Designing a minibinder against a Flavobacterium alpha/beta fold protein

A tyrosine sat on a loop at the border of a greasy patch, offering both a ring to lean against and a hydroxyl for hydrogen bonds. It belonged to our target, a chlorophyllase/cutinase-like alpha/beta fold protein from Flavobacterium, possibly just one domain of it. Nothing here was assayed: every structure and every effect on binding came from a model.

The target sequence: MKKAFVIWFLGCFTLFAQPFQIGRTTLNLFDASRNRTIATEVFYPADTNGTDVPITVSSSQTFPLLSFGHGFVMTFEAYQNFWEELVPQGYIMAFPKTEGSFSPSHTNFAKDLAFVIEAMNGLNNQSNSLFFSRVSSKNAVMGHSMGGWLCFTGETIFYSN

The 87-residue starting binder: MFLLRIRVDPRRRVRSVEVFGSRLPVEVRNPRVREEDDGFLIARVEIRDPDGELLADLVADVQVFPDDPGADAEFFIIVDDADLRRR

Structure prediction before any mutation:
Amino acid sequence: MKKAFVIWFLGCFTLFAQPFQIGRTTLNLFDASRNRTIATEVFYPADTNGTDVPITVSSSQTFPLLSFGHGFVMTFEAYQNFWEELVPQGYIMAFPKTEGSFSPSHTNFAKDLAFVIEAMNGLNNQSNSLFFSRVSSKNAVMGHSMGGWLCFTGETIFYSN
Amino acid sequence: MFLLRIRVDPRRRVRSVEVFGSRLPVEVRNPRVREEDDGFLIARVEIRDPDGELLADLVADVQVFPDDPGADAEFFIIVDDADLRRR
């Protein structure tokens, strides 16, 4: 019988990647088609927690992008548990800060959410951007309450009778 | 509030559903997705407790932006704890 086989436990070491730290920045994304500036708070994988820190260099991967629509008269700060859960797993989360008044335009907000996707994918080609070549082609829009696309079928919860 | 992460293939069949940040044990059942228009999806899921009791039957409209229409997509549904059935 041959005893040259190496038996080694890889499960624990190979199952868990180190979570990223959380970078934060504010971008002013300009939508020329609407002559509109969309101030956007962005949370991204980093090697150090902080504002305007470099995107992580511990990996060369691109990261999926989530464009997040806040609820009625809410700000991105209400969703801290979401970026604290997802960014360490390798998501870029972008929170447009528009339409936070008591008289929001749902149409403009929906366009803002979609434009953030387009604009941030464009940063892949901007060599001076924090996000140069780091935004994945896998993107989504998500939203809370008003931040959804439609009345109650874009909302958080609905039950059937 | 908690999140569902839903992954679908290019034909919008559900590959997986994962729950993030729920304080209560919940199960997601019967996830279904269809595409209304290019990139506009309608998702439906049942949220149940571990005993199988229905807590919510959710319908969500979702927009996804794949670079390649033949690619998988992923998206999130936000669930507000306040809207779950009280039992």

That tyrosine was Tyr91, and the binder's Arg5 and Glu74 hydrogen-bonded to it. Binder Leu3, Phe76 and Ile78 covered the patch, which included target Leu66, Phe82, Leu86 and Met142. Binder Gln63 and Phe65, on the sixth strand, paired backbone to backbone with target Val141 and Asn139. Each variant was compared with its parent, the best design up to then.

With p.Asp61Glu in place, predicted binding stayed about level. The aspartate, on the sixth strand, had no steady partner. The longer glutamate reached target Phe152 and the binder shifted, to no net advantage, so the parent stayed.

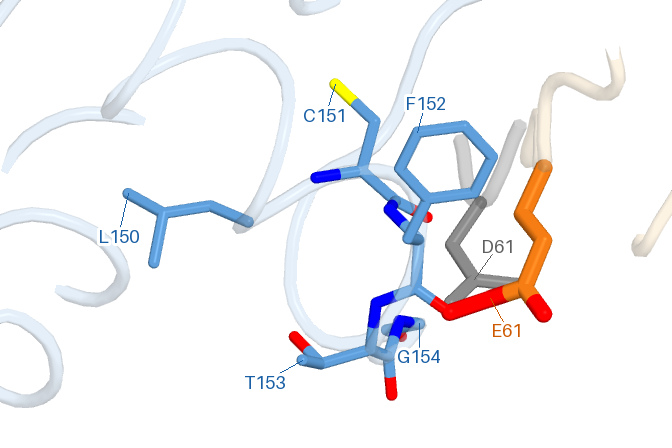
The p.Asp61Glu replacement near target Cys151, Phe152 and Thr153, with the old side chain gray, the new one orange and the target's residues blue. Here and below, any dashes link polar atoms that lie close in one sampled model; the text counts only contacts that most of the models share.

The modeled complex suggested that p.Phe76Tyr loosened binding. From the seventh strand, Phe76 had nestled among target Leu66, Leu86, Tyr91 and Met142, whereas the tyrosine version could not be placed reliably. Burying a hydroxyl among such oily neighbors was probably costly, and phenylalanine stayed.

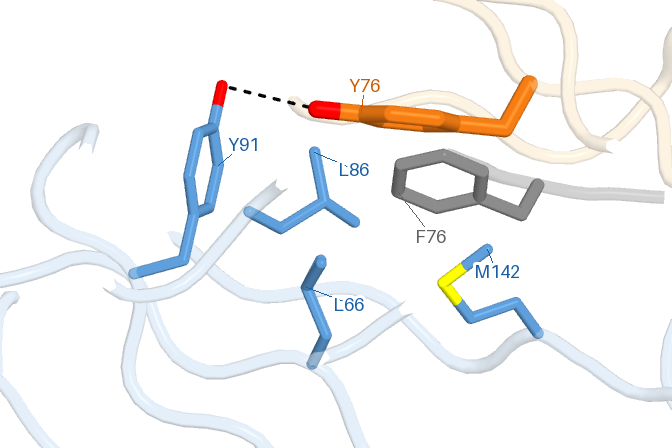
The p.Phe76Tyr replacement with target Leu66, Leu86, Tyr91 and Met142.

The p.Ala60His variant was expected to gain a great deal of affinity. Yet neither residue at this sixth-strand position touched the target steadily. The binder moved, and its Phe65 picked up target Leu66, Tyr91 and Ala140. The benefit may have come from that reseating, though the contacts did not show how histidine caused it. This became the parent.

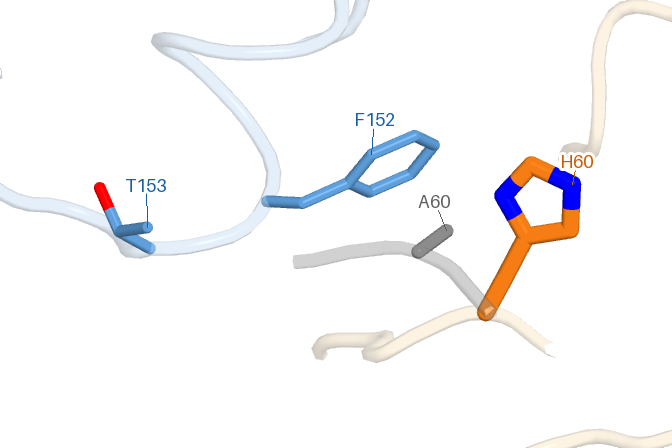
The p.Ala60His replacement near target Phe152 and Thr153.

With p.Val59Thr/p.Asp61Pro/p.Gln63Arg in place, predicted binding rose. All lay on the sixth strand, and the pose shifted again. Position 59 stayed clear of the target. Proline rested against target Phe152, which aspartate had only grazed, and arginine brushed that ring where glutamine had by then lacked a steady partner. Proline suits an aromatic face, but this variant could not apportion credit. All three were carried forward.

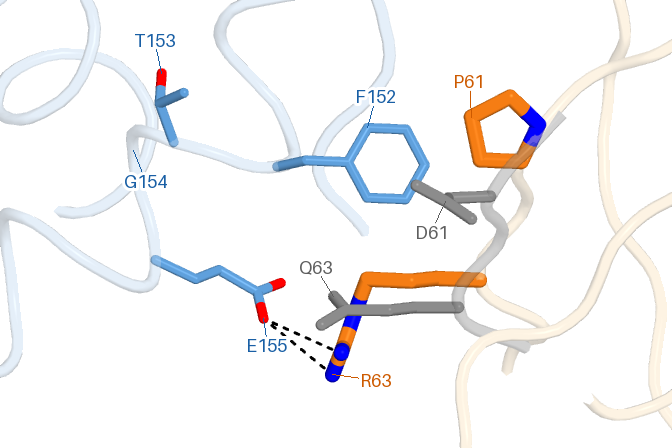
The p.Gln63Arg and p.Asp61Pro replacements with target Phe152, Thr153, Gly154 and Glu155.

The modeled complex suggested that p.Arg5Met/p.Phe20Trp/p.Phe76Asn greatly loosened binding. In the parent, first-strand Arg5 hydrogen-bonded to target Gln89 and Tyr91, second-strand Phe20 leaned on Glu85, and Phe76 filled the greasy patch. The variant had no trustworthy placement and was dropped. Lost hydrogen bonds, added bulk or a polar amide in the patch could each have contributed.

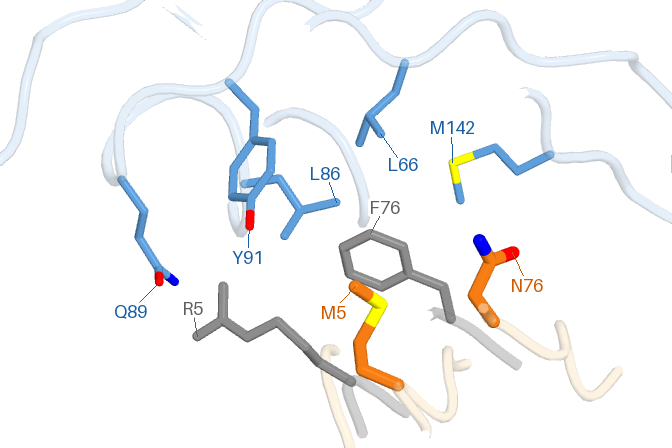
The p.Phe76Asn and p.Arg5Met replacements with target Leu66, Leu86, Gln89, Tyr91 and Met142.

The p.Phe65His variant was expected to lose affinity. Phe65 had lain against target Leu66, Tyr91 and the stretch from Lys138 to Ala140. Histidine ended up by Ile157 and Tyr159 as the binder shifted. Its smaller, more polar ring presumably held the old seat less well, and it was not kept.

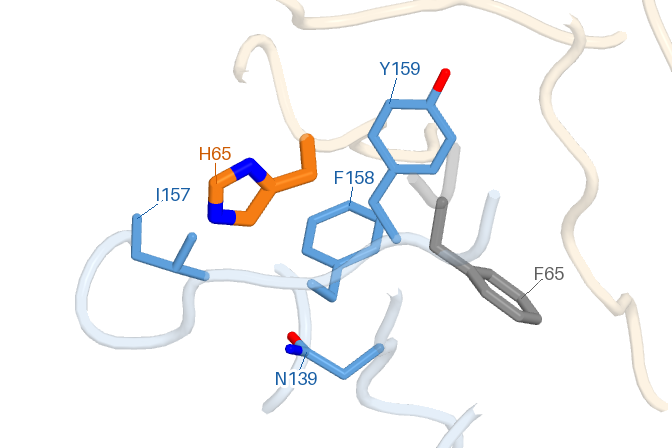
The p.Phe65His replacement with target Asn139, Ile157, Phe158 and Tyr159, the old binder superposed on the new pose.

With p.Asp83Gln in place, predicted binding was essentially unchanged. This binder loop position had no steady target contact with either residue, so removing its charge apparently mattered little. The parent stayed.

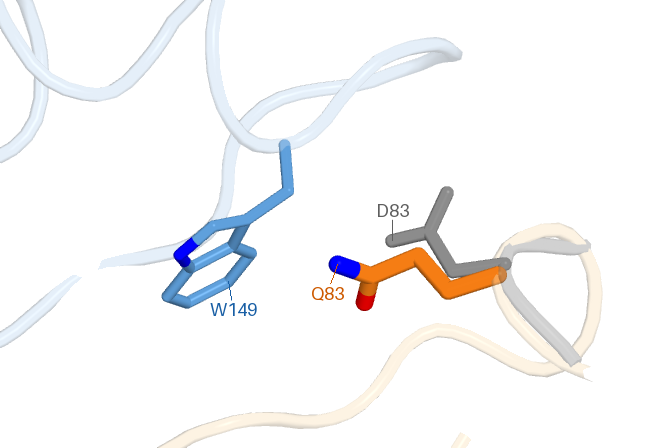
The p.Asp83Gln replacement near target Trp149, the old binder superposed on the new pose.

The modeled complex suggested that p.Pro61Glu loosened binding sharply. Proline had sat against target Phe152; glutamate merely skimmed it, and the pose moved. Glutamate had earlier been about as good as aspartate, so the likely cost was losing proline's rigid, nonpolar ring. Proline stayed.

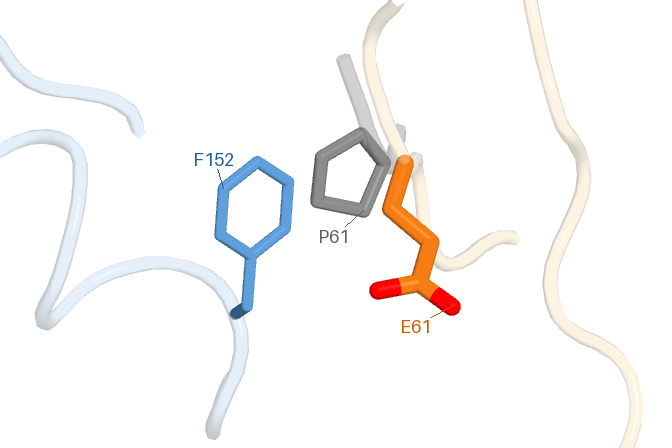
The p.Pro61Glu replacement beside target Phe152.

The p.Leu3Arg variant was expected to lose affinity. On the first strand, leucine had touched target Phe82 and Leu86. Arginine kept Phe82 and formed a salt bridge with Glu85, but gave up Leu86. The shifted binder also brought its Phe40, Pro61 and Arg63 against target Phe152, Trp149 and Cys151, respectively. These gains apparently did not repay the lost hydrophobic fit, and leucine stayed.

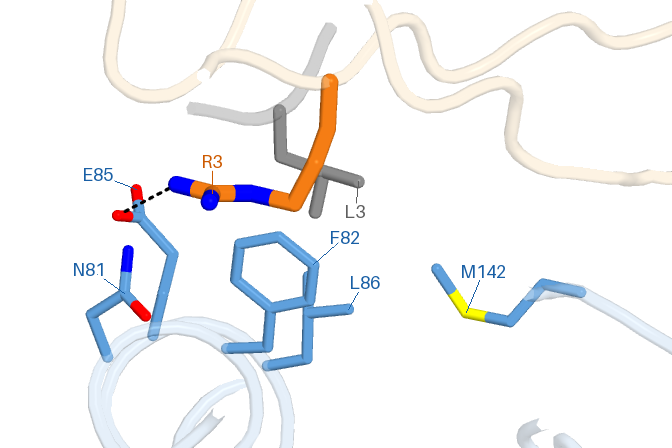
The p.Leu3Arg replacement with target Phe82, Glu85 and Leu86.

With p.Leu3Met/p.Arg63Tyr/p.Pro66Ser in place, predicted binding fell steeply. Methionine kept leucine's partners and added target Glu85. Where arginine had brushed Phe152, tyrosine hydrogen-bonded to Glu155 and paired its backbone with Val141. In a binder loop, serine only grazed Ser137 and Lys138, whereas proline had pressed against Lys138. Losing proline's stiffness may have hurt, but the contacts identified no clear culprit. None was kept.

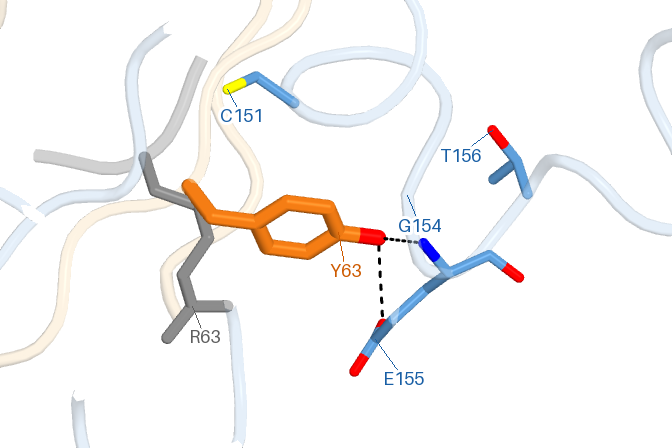
The p.Arg63Tyr replacement with target Cys151, Gly154, Glu155 and Thr156, the old binder superposed on the new pose.

The modeled complex suggested that p.Arg5Leu greatly loosened binding. Arginine had hydrogen-bonded to target Gln89 and Tyr91, while leucine, shorter and without side-chain donors, scarcely reached Tyr91. This border of the patch seemed to need a polar partner, and arginine stayed.

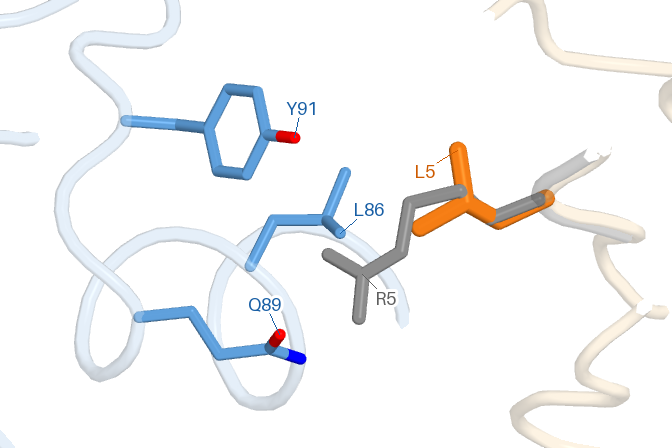
The p.Arg5Leu replacement with target Leu86, Gln89 and Tyr91.

The p.Leu3Met/p.Phe40Trp/p.Phe76Arg variant was expected to lose much of its affinity. Leu3 and Phe76 had covered the patch, while fifth-strand Phe40 had no steady partner. The model found no dependable arrangement for the new complex. A charge among target Leu66, Leu86 and Met142 was a plausible cause, though it was not tested alone. The parent stayed.

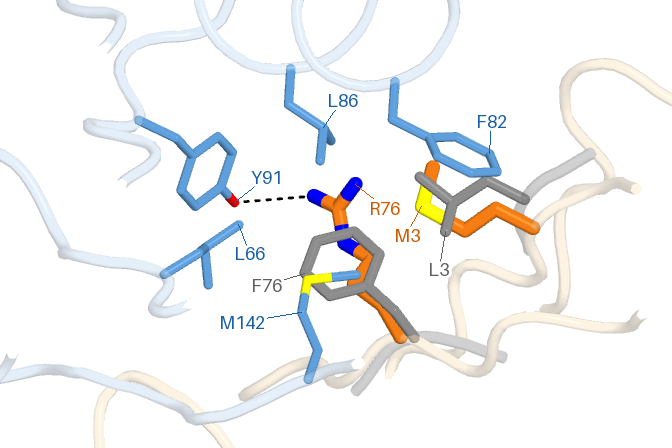
The p.Phe76Arg and p.Leu3Met replacements with target Leu66, Phe82, Leu86, Tyr91 and Met142.

With p.Phe65Leu in place, predicted binding fell. Leucine left phenylalanine's seat by target Leu66, Tyr91 and Asn139, and met Phe158 as the binder moved. Taken with histidine, this suggested that neither greasiness nor a ring alone was enough. Phenylalanine stayed.

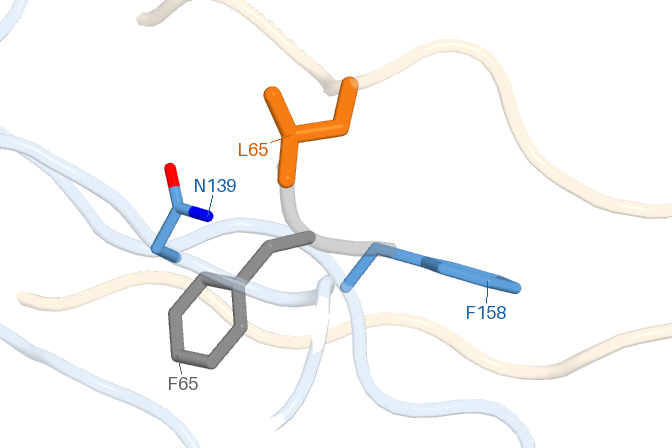
The p.Phe65Leu replacement with target Asn139 and Phe158, the old binder superposed on the new pose.

The modeled complex suggested that p.Gly21Val tightened binding. This loop glycine had only brushed target Asn81. Valine settled against Phe82 and Glu85 on the same helix, and binder Pro61 gained contact with Cys151. A small branched side chain probably filled vacant space and extended the hydrophobic cover. This became the parent.

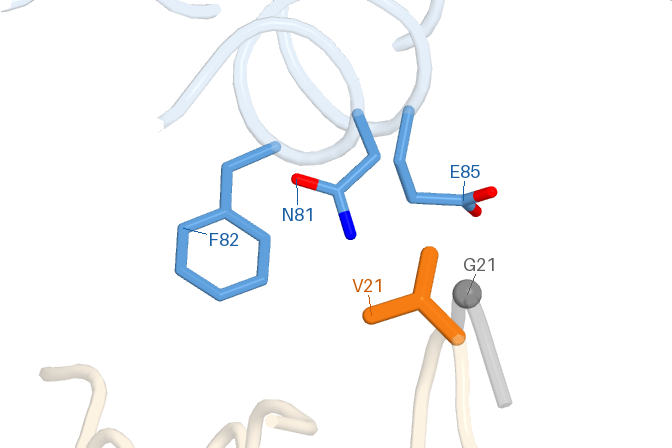
The p.Gly21Val replacement with target Asn81, Phe82 and Glu85.

The p.Arg63Lys variant was expected to lose affinity. In this parent, Arg63 both paired its backbone with target Val141 and lay against that residue. Lysine kept only the backbone bond, and binder Pro61 lost Cys151. Since the charge was unchanged, arginine's reach and flat tip probably mattered, and it stayed.

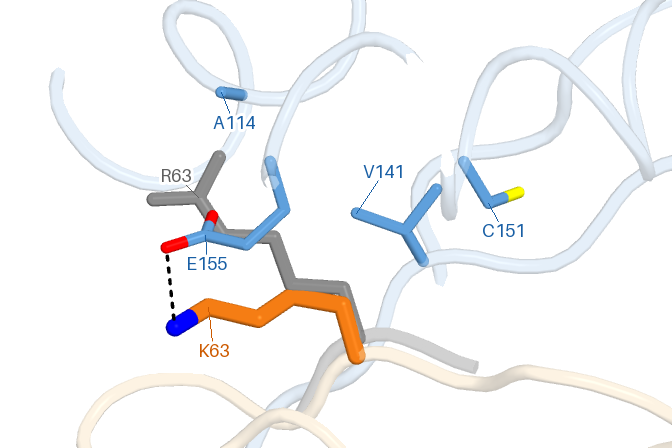
The p.Arg63Lys replacement with target Ala114, Val141, Cys151 and Glu155.

With p.Val62Ile in place, predicted binding dropped sharply. Valine had no steady target contact, and isoleucine just grazed Phe152. But the binder shifted, Pro61 lost Cys151, and Arg63 lost both its backbone bond and its packing with Val141. One extra carbon seemed enough to unsettle the sixth strand, so valine stayed.

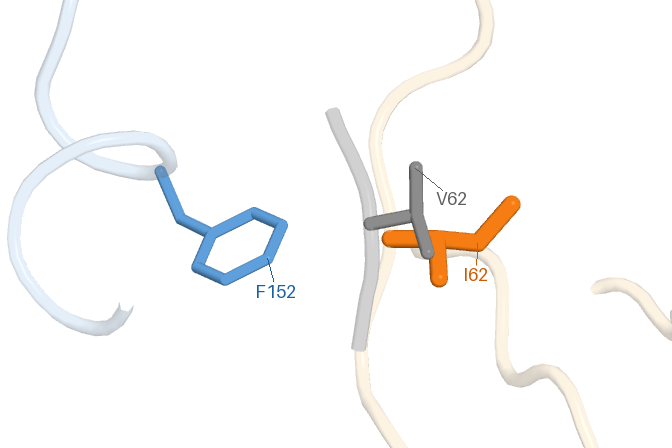
The p.Val62Ile replacement near target Phe152, the old binder superposed on the new pose.

The modeled complex suggested that p.Phe65Trp loosened binding. Phe65 now lay against target Ala114, Ile117 and Asn139, with a backbone bond to Asn139. Tryptophan preserved all of this, but binder Arg63 lost its packing against Val141. The larger ring may have crowded its strand neighbor, and it was not kept.

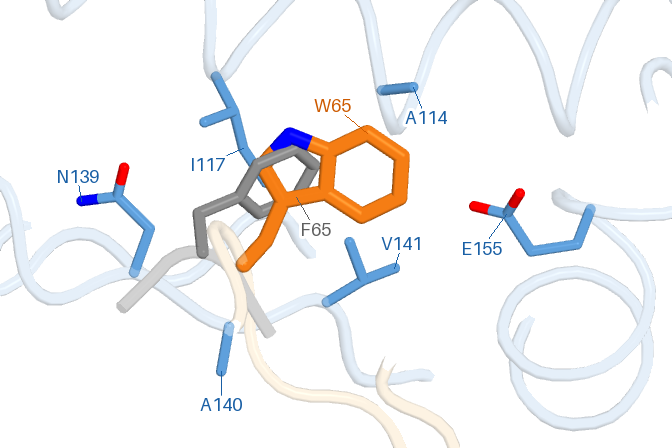
The p.Phe65Trp replacement with target Ala114, Ile117, Asn139 and Val141.

The p.Arg5Ala variant was expected to lose a great deal of affinity. A methyl group could not supply arginine's hydrogen bonds to target Gln89 and Tyr91, and the binder's placement became uncertain. As with leucine, the missing polar tip was the likely reason, and arginine stayed.

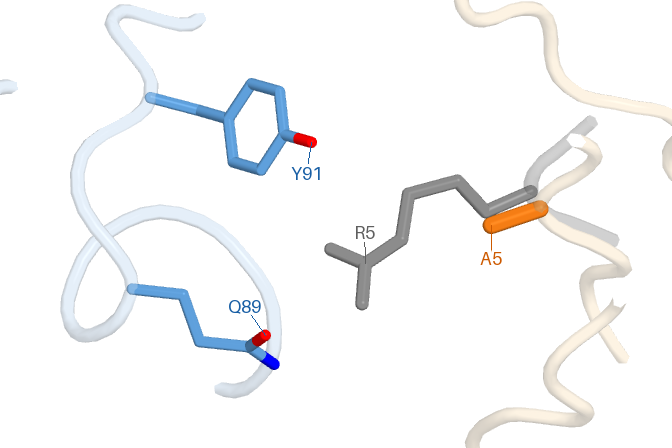
The p.Arg5Ala replacement with target Gln89 and Tyr91.

The best design overall carried p.Gly21Val/p.Val59Thr/p.Ala60His/p.Asp61Pro/p.Gln63Arg. It was predicted to bind far better than the starting design, with a confidently modeled interface.

Its sequence: MFLLRIRVDPRRRVRSVEVFVSRLPVEVRNPRVREEDDGFLIARVEIRDPDGELLADLTHPVRVFPDDPGADAEFFIIVDDADLRRR

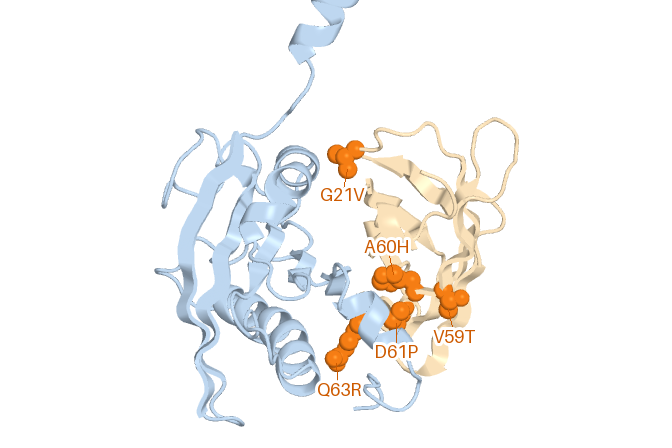
The whole final complex, with the target pale blue, the binder pale orange and the side chains that differ from the start as orange spheres.

So what did this target want? Over the patch formed by its Leu66, Phe82, Leu86 and Met142, the predictions favored nonpolar binder side chains: Phe76, Leu3 and a small Val21 at the rim, alongside the untested Met1 and Ile78. At target Gln89 and Tyr91, they favored the long hydrogen-bond donor Arg5, with the untested Glu74 also engaging the tyrosine.

Along the target strand, they favored backbone pairing from Arg63 to Val141 and from Phe65 to Asn139, with phenylalanine preferred to smaller, larger or more polar substitutes. Nearby they favored a rigid Pro61 against target Cys151, a compact Val62, and His60, whose benefit appeared indirect. They argued against polar or charged groups in the patch, nonpolar substitutes for Arg5, lysine at 63, and extra bulk at 62 or 65, even when a replacement brought new contacts of its own.